The starting design is a 122-residue nanobody directed against a HigA-family addiction module antidote protein from Alphaproteobacteria. All structures and effects described here are computed predictions, and real binding may differ.

Target sequence: MARIVSRCPTHPGALLREDVIPATERSKAEIARLLGISRQHLYDILAERKPVSPEVGVRLGKLFGNGPGLWIRMQAAYDEW

Starting nanobody: EVQLQASGGGFVQPGGSLRLSCAASGSISNVILIGWFRQAPGKEREFVSAIIIKKSDESYYADSVKGRFTISRDNSKNTVYLQMNSLRAEDTATYYCAPLGLIALSGGDDYWGQGTQVTVSS

The predicted pose of the binder on its target:
């Protein structure tokens, strides 16, 4: 079915902020440490101010066990809009 | 807590088709995204496709399956489908569906469940 797509695609930071990180029951500071990025960098991703780079996408895929593809595809869709 | 069960796998010849089902037991109201992942023996689990549950018309595909696989959802049945067309030998794997927010920090087989086997062979 063809539909008019009028909404901004979901930024991967929103998924992390609202779903994935809360499910870990760990602090954002600990998640940033596990990802090997600064807390400010993580906060910027969660606020949708900065993208999930390919490098961060690989780290997310390793940390959460789902591989980098989802993270990279979500960011690419957001960037193309 | 939501539980997802993948089914519909089987044996198929190259070029064939299969439709996988991911049925949810329990509420998915707190689930943002449901994804399909696959793992062949000796390989790491990889992303196949995903659909945003909270919004319509957002779906994602790995490059290796784009144009051949279609993810869809039946809202009335709490079920996500993966239509797999033009199957190739390299699509042989155990396929898993999971809500992303329930994935453990380091994924284990217990977290992902049993999955459904897809075997593409002549």
């Amino acid at each position: 079915m063809a539909r008019i797509v009028s909404r901004c695609p979901t930024h991967p930071g929103a998924l992390l902020r609202e779903d994935v990180i809360p499910a870990t029951e760990r602090s954002k500071a600990e998640i940033a440490r596990l990802l090997g990025i600064s807390r400010q960098h993580l906060y910027d991703i969660l606020a949708e101010r900065k993208p999930v780079s390919p490098e961060v996408g690989v780290r997310l895929g390793k940390l959460f066990g789902n591989g980098p593809g989802l993270w990279i595809r979500m960011q690419a869709a957001y960037d193309e809009w | 807590e939501v539980q997802l069960q993948a089914s519909g796998g089987g044996f198929v010849q190259p070029g064939g088709s299969l439709r996988l089902s991911c049925a949810a037991s329990g509420s998915i109201s707190n689930v943002i995204l449901i994804g399909w992942f696959r793992q062949a023996p000796g390989k790491e689990r990889e992303f196949v496709s995903a659909i945003i549950i909270k919004k319509s018309d957002e779906s994602y595909y790995a490059d290796s399956v784009k144009g051949r696989f279609t993810i869809s959802r039946d809202n009335s049945k709490n079920t996500v489908y993966l239509q797999m067309n033009s199957l190739r030998a390299e699509d042989t794997a155990t396929y898993y569906c999971a809500p992303l927010g329930l994935i453990a920090l380091s994924g284990g087989d217990d977290y992902w469940g049993q999955g459904t086997q897809v075997t593409v062979s002549s």

Numbering runs sequentially along each chain rather than by an antibody scheme. The nanobody sits on a largely helical surface. I32 and L33 of CDR1 lie against target L15, while K55 and E58 of CDR2 hydrogen-bond to target T10. In CDR3, L100 meets target L15, V20, L70 and W71, and I103 meets target F64 and N66. The framework also contributes, with F47 on target G69 and L70, and Y60 and D63 at target R73. Each trial is compared with the parent sequence, the best design up to that point.

## Trial 1: L100R/L102F

The predicted effect of L100R/L102F is beneficial, and the variant becomes the parent sequence. In CDR3, R100 trades leucine's hydrophobic contacts for a salt bridge with target D19. F102 rests on target V20 and A23, where leucine had no stable contact, and the binder's I32 backbone gains a hydrogen bond to target D19. Either substitution could account for the gain.

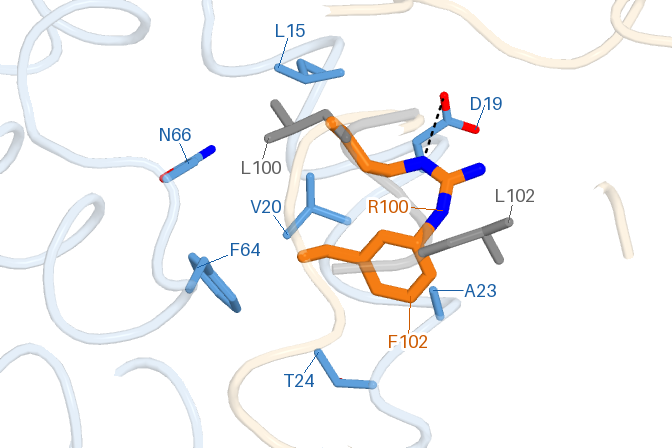
L100R/L102F, with old side chains in gray, new ones in orange, and target residues including D19, V20 and A23 in blue. The close-ups each come from a single predicted structure, whose polar contacts are dashed; a bond that most other predictions lack is treated as absent in the text.

## Trial 2: D57N/R100S/G101A/A104T

Prediction places D57N/R100S/G101A/A104T level with the parent sequence, which is kept. N57 loses the salt bridge to target R7, and F102 leaves target V20 and A23. S100 replaces the salt bridge to target D19 with a hydrogen bond and also contacts target L15, which may compensate. A101 and T104 only graze the surface.

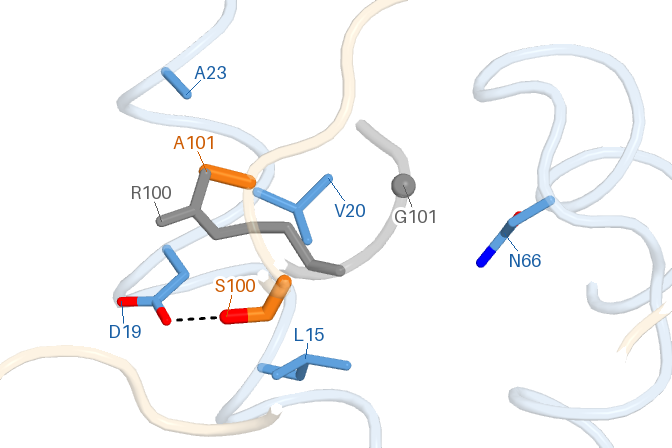
R100S/G101A with target L15, D19, V20 and A23.

## Trial 3: I52S/E58T/R100T/A104W

In the modelled complex, I52S/E58T/R100T/A104W binds far less favorably than the parent sequence and is dropped. No reliable pose emerges, so the cause is uncertain. The substitutions remove the side chains that bond to target T10 (E58) and D19 (R100), shrink I52, and put a bulky ring where A104 skims target L63 and F64.

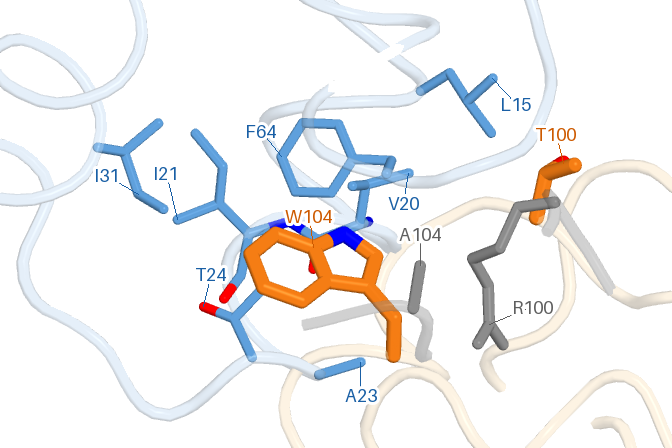
R100T/A104W laid onto the earlier design's pose, with target L15, V20, A23 and F64.

## Trial 4: G101Y

For G101Y, the prediction is worse, and the parent sequence stands. Tyrosine lies against target N66, which glycine only brushed. However, the binder loses the I32 backbone bond to target D19 and the F102 contact with target V20, suggesting that the large ring displaces its neighbors.

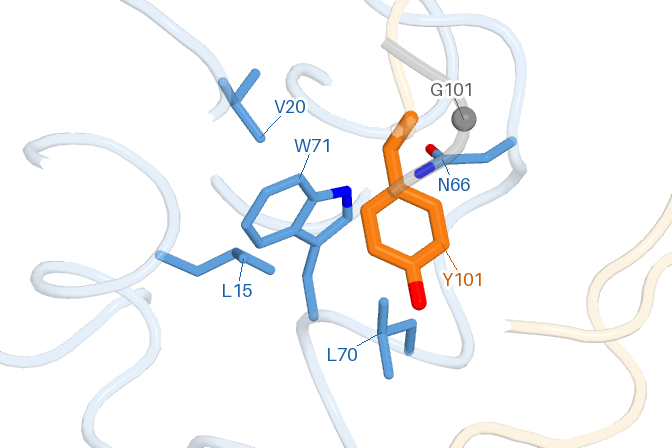
G101Y with target L15, V20, N66 and L70.

## Trial 5: L33F/A50Y/S56N/F102N

With L33F/A50Y/S56N/F102N, the binder is predicted to hold the target more firmly, and this becomes the parent sequence. In CDR2, Y50 covers target G69 and L70 and hydrogen-bonds to the target N66 backbone, where alanine hardly reached the surface. F33 keeps leucine's contacts with target L15 and L70, N56 grazes target R7, and N102 retains target A23 but not V20.

The pose shifts, bringing I32 onto target V20 and I52 onto target L15 and L70, while I32 loses its backbone bond to target D19. Y50 plausibly contributes by filling space and adding a polar anchor, but its effect is not isolated.

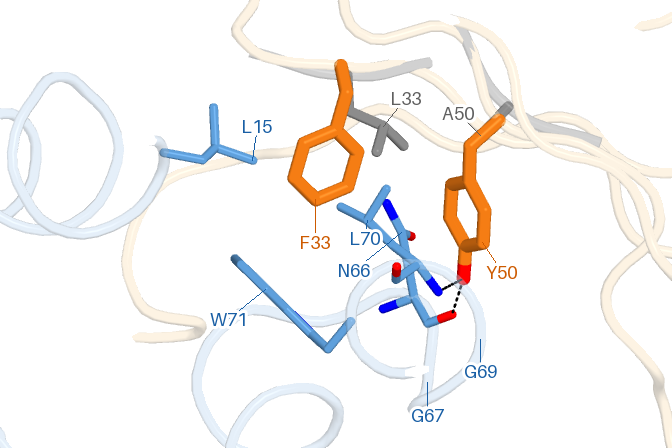
L33F/A50Y, with the old binder laid onto the new pose, beside target L15, N66, G69 and L70.

## Trial 6: Y50A/I52L/K55R/A104G

The computed effect of Y50A/I52L/K55R/A104G is detrimental, so it is not carried forward. A50 gives up tyrosine's hydrogen bond and packing, and L52 withdraws from target L15 and L70. R55 pairs only with target E18, whereas lysine bridged both E18 and D19. G104 loses a backbone bond to target L63. Any of these losses could contribute.

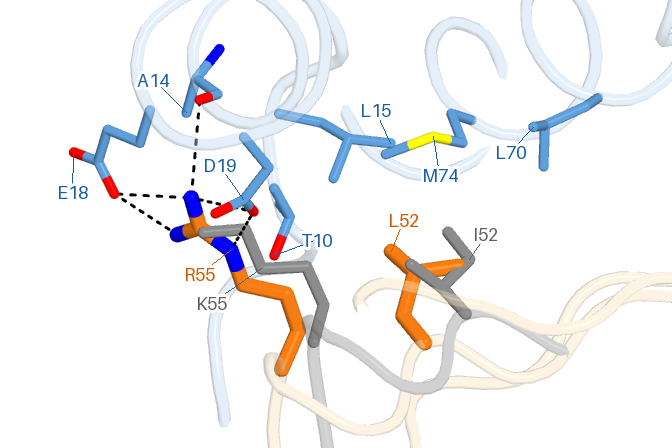
K55R/I52L with target T10, L15, E18, D19 and M74.

## Trial 7: F33L/N56Q

Modelling places F33L/N56Q far below the parent sequence, which is retained. L33 still contacts target L15 and L70 and adds a backbone bond to target D19, while Q56 hydrogen-bonds to target R7. The pose shifts, however, breaking the Y50 bond to target N66 and separating I32 from target V20 and I52 from target L15. The new polar contacts apparently do not offset this rearrangement.

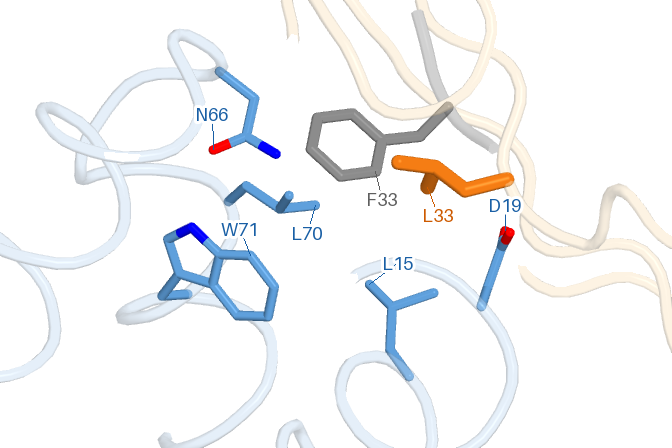
F33L with target L15, D19, N66 and L70.

## Trial 8: Y50S/E58H

In simulation, Y50S/E58H binds far less favorably than the parent sequence and is set aside. The variant has no dependable pose. Serine is probably too short to reach target N66 and L70 as tyrosine does, and histidine may not reproduce glutamate's hydrogen bonds to the backbone and side chain of target T10.

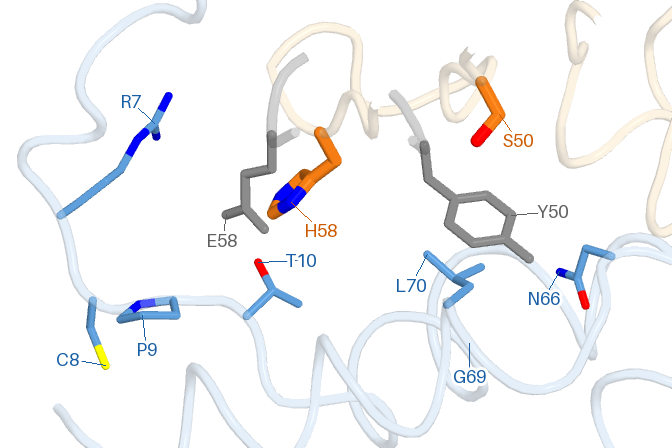
E58H/Y50S with target P9, T10, N66 and L70.

## Trial 9: G101L

For G101L, the prediction is better, and it joins the parent sequence. Leucine nestles against target V20 and F64, where glycine only brushed F64. Nearby, N102 gains a backbone-to-backbone bond with target F64, the A104 backbone bonds to target R26, and I103 moves from target L63 and F64 to A23. Leucine seems to fit this hydrophobic patch, unlike the larger tyrosine tried in an earlier parent sequence.

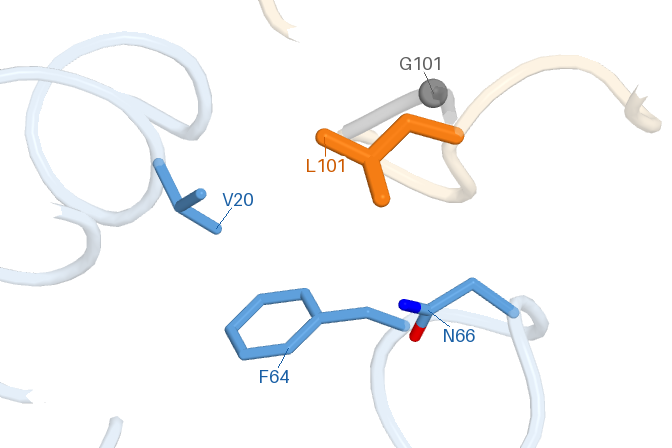
G101L with target V20, F64 and N66.

## Trial 10: L101G/N102F

With L101G/N102F, the binder is expected to hold the target less firmly, and the parent sequence is unchanged. Glycine vacates the patch at target V20 and F64. F102 makes only glancing contact and lacks N102's backbone bond to target F64, and the A104 bond to target R26 also disappears. The neighboring aromatic ring does not appear to make up for L101.

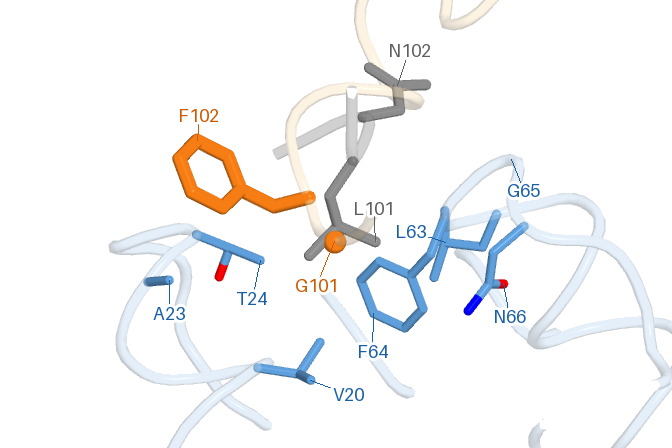
N102F/L101G with target V20, A23, F64 and N66.

## Trial 11: F33L

The predicted effect of F33L alone is inconsequential, and F33 is kept. Phenylalanine contacts target L15, N66 and L70, whereas leucine only just reaches L70, so these contacts seem dispensable here. The large drop in trial 7 may therefore reflect N56Q, the combination, or the absence of L101.

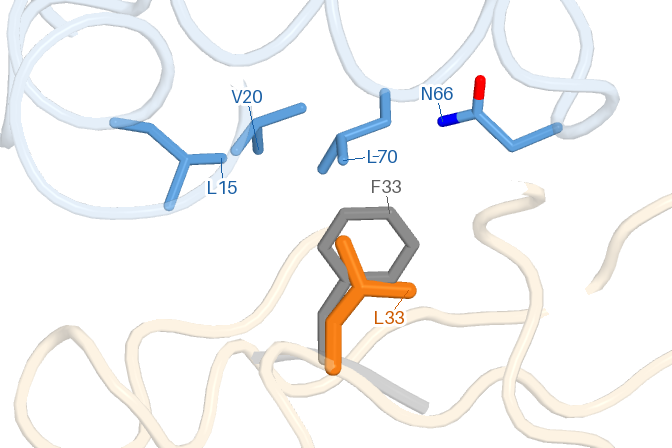
F33L with target L15, V20, N66 and L70.

## Trial 12: R100L/N102F

Prediction puts R100L/N102F below the parent sequence, and it is dropped. R100 has no stable target contact in the parent sequence, while L100 settles on target V20 and F64. F102 lies against target T24, L63 and F64, and the backbone bond to target F64 passes from position 102 to 101. L101 loses its packing on target F64, and F33 leaves target L15. The added hydrophobic residues may compete with L101 for the same patch.

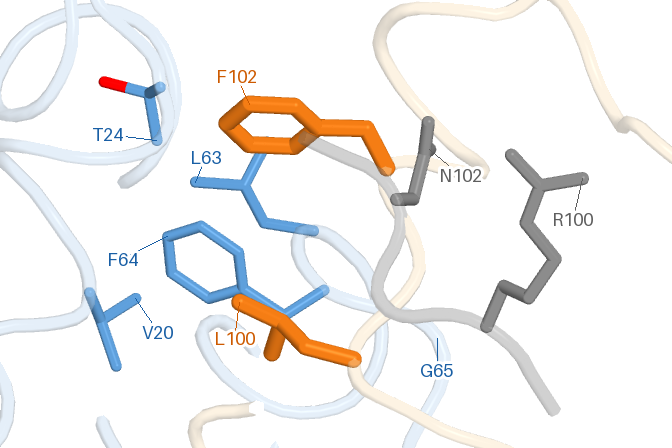
N102F/R100L with target V20, T24, L63 and F64.

## Trial 13: K55Y

In the computed complex, K55Y binds far less favorably than the parent sequence and is discarded. Tyrosine keeps the contacts with target T10 and L15 but replaces salt bridges to target E18 and D19 with a hydrogen bond to D19. Although the binder's K54 now pairs with target D19, I52 leaves target L15 and Y60 leaves target L70. This acidic patch appears to favor a positive charge at position 55.

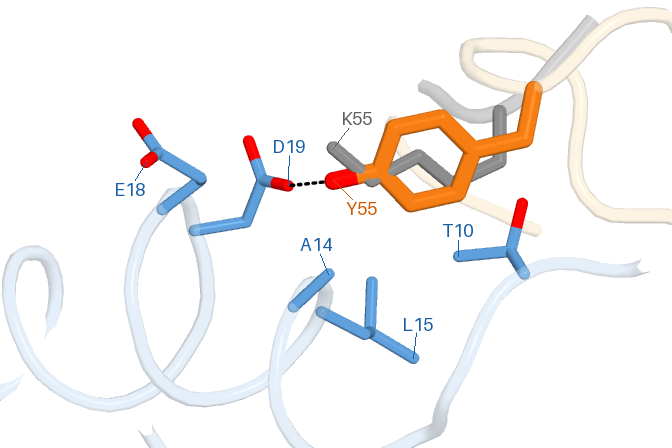
K55Y with target T10, L15, E18 and D19.

## Trial 14: K54D/I103R

For K54D/I103R, the prediction is far worse, and the parent sequence stands. Without a credible pose, the explanation is tentative. K54 lies against target D19, which could repel an aspartate. I103 rests on target A23, where an arginine would bring positive charge near target R26.

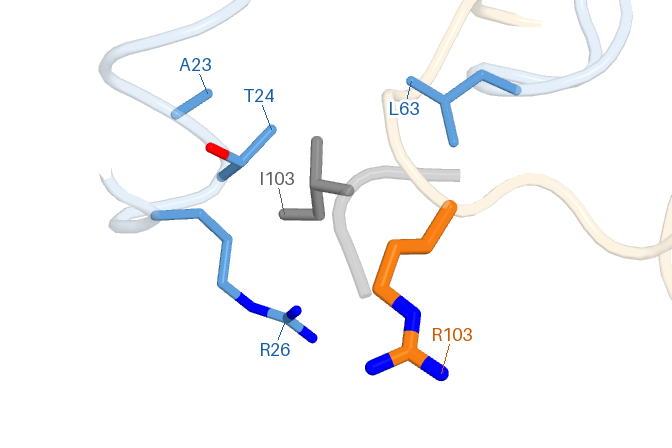
I103R laid onto the earlier design's pose, with target A23, T24, R26 and L63.

## Trial 15: F33V/Y50S/L105I/D110T

With F33V/Y50S/L105I/D110T, the binder is predicted to hold the target far less firmly, and the variant is not kept. V33 loses target N66 and L70, and S50 loses the bond to the target N66 backbone. In CDR3, I105 retains target R26, L63 and F64 but not T24 or L34, while T110 gives up a marginal contact with target G65. The pose shifts, possibly because smaller side chains no longer support it around target L70.

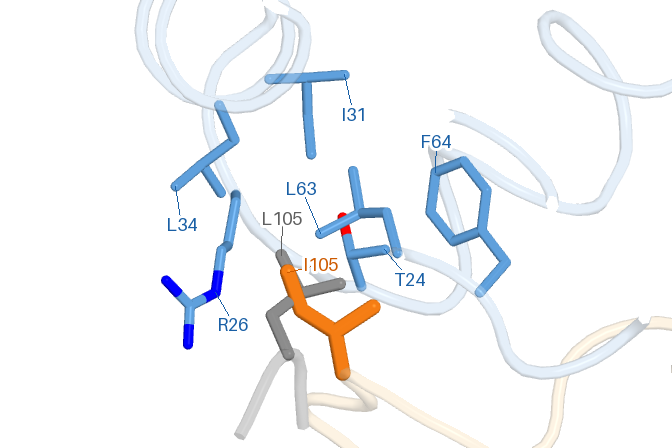
L105I with target T24, R26, L34, L63 and F64.

## Trial 16: Y50A/K54R/L105I/D110N

The modelled effect of Y50A/K54R/L105I/D110N is strongly detrimental, leaving the parent sequence in place. A50 loses the bond to target N66, I105 loses target F64, and N110 has no stable contact. R54 bonds to target T10 and E18 but approaches the like-charged target R17. The pose shifts and I32 leaves target V20, as in trial 15, which also removes Y50 and L105.

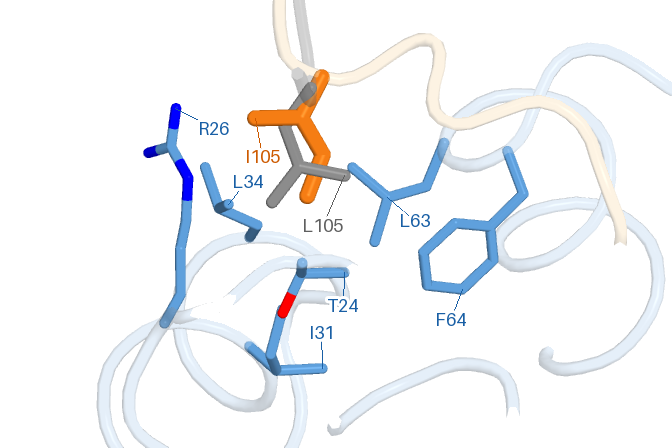
L105I with target T24, R26, L34, L63 and F64.

## What the target favors

The best design overall comes from trial 9. It carries L33F/A50Y/S56N/L100R/G101L/L102N and is predicted to bind far better than the start, with a confidently modelled interface.

Final nanobody: EVQLQASGGGFVQPGGSLRLSCAASGSISNVIFIGWFRQAPGKEREFVSYIIIKKNDESYYADSVKGRFTISRDNSKNTVYLQMNSLRAEDTATYYCAPRLNIALSGGDDYWGQGTQVTVSS

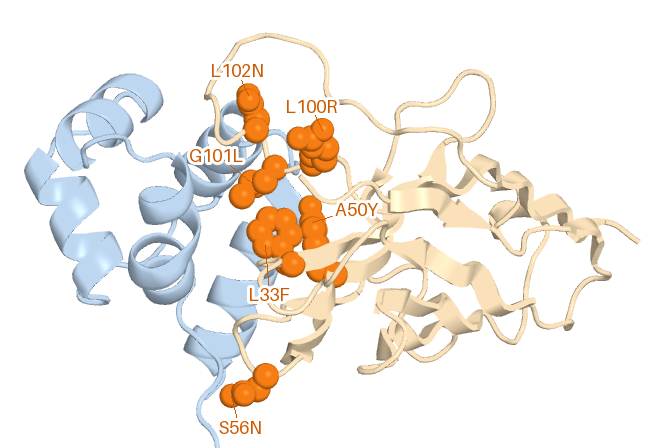
The final complex, with the target in pale blue, the binder in pale orange, and side chains that differ from the start as orange spheres.

The predictions favor a hydrophobic center bordered by specific polar contacts. Single substitutions give the clearest support to leucine at binder position 101, against target V20 and F64, and lysine at 55, between target E18 and D19. Tyrosine at 50 also appears important for covering target L70 and bonding to the N66 backbone. Every variant that shrinks it fares worse, although each carries other substitutions.

On less direct evidence, the predictions favor I32 and I52 around target L15, glutamate at 58 for target T10, and leucine at 105 against target L34, L63 and F64. N102 and A104 secure CDR3 through backbone bonds, while framework F47 and Y60 lie against target R73. Position 33 accepts phenylalanine or leucine in the final design.

The predictions argue against tyrosine at 55 or 101 and small residues at 50, and more tentatively against an acid at 54 or extra hydrophobic bulk beside L101. Added contacts tend not to help when they displace the packing on target L15, V20 and F64.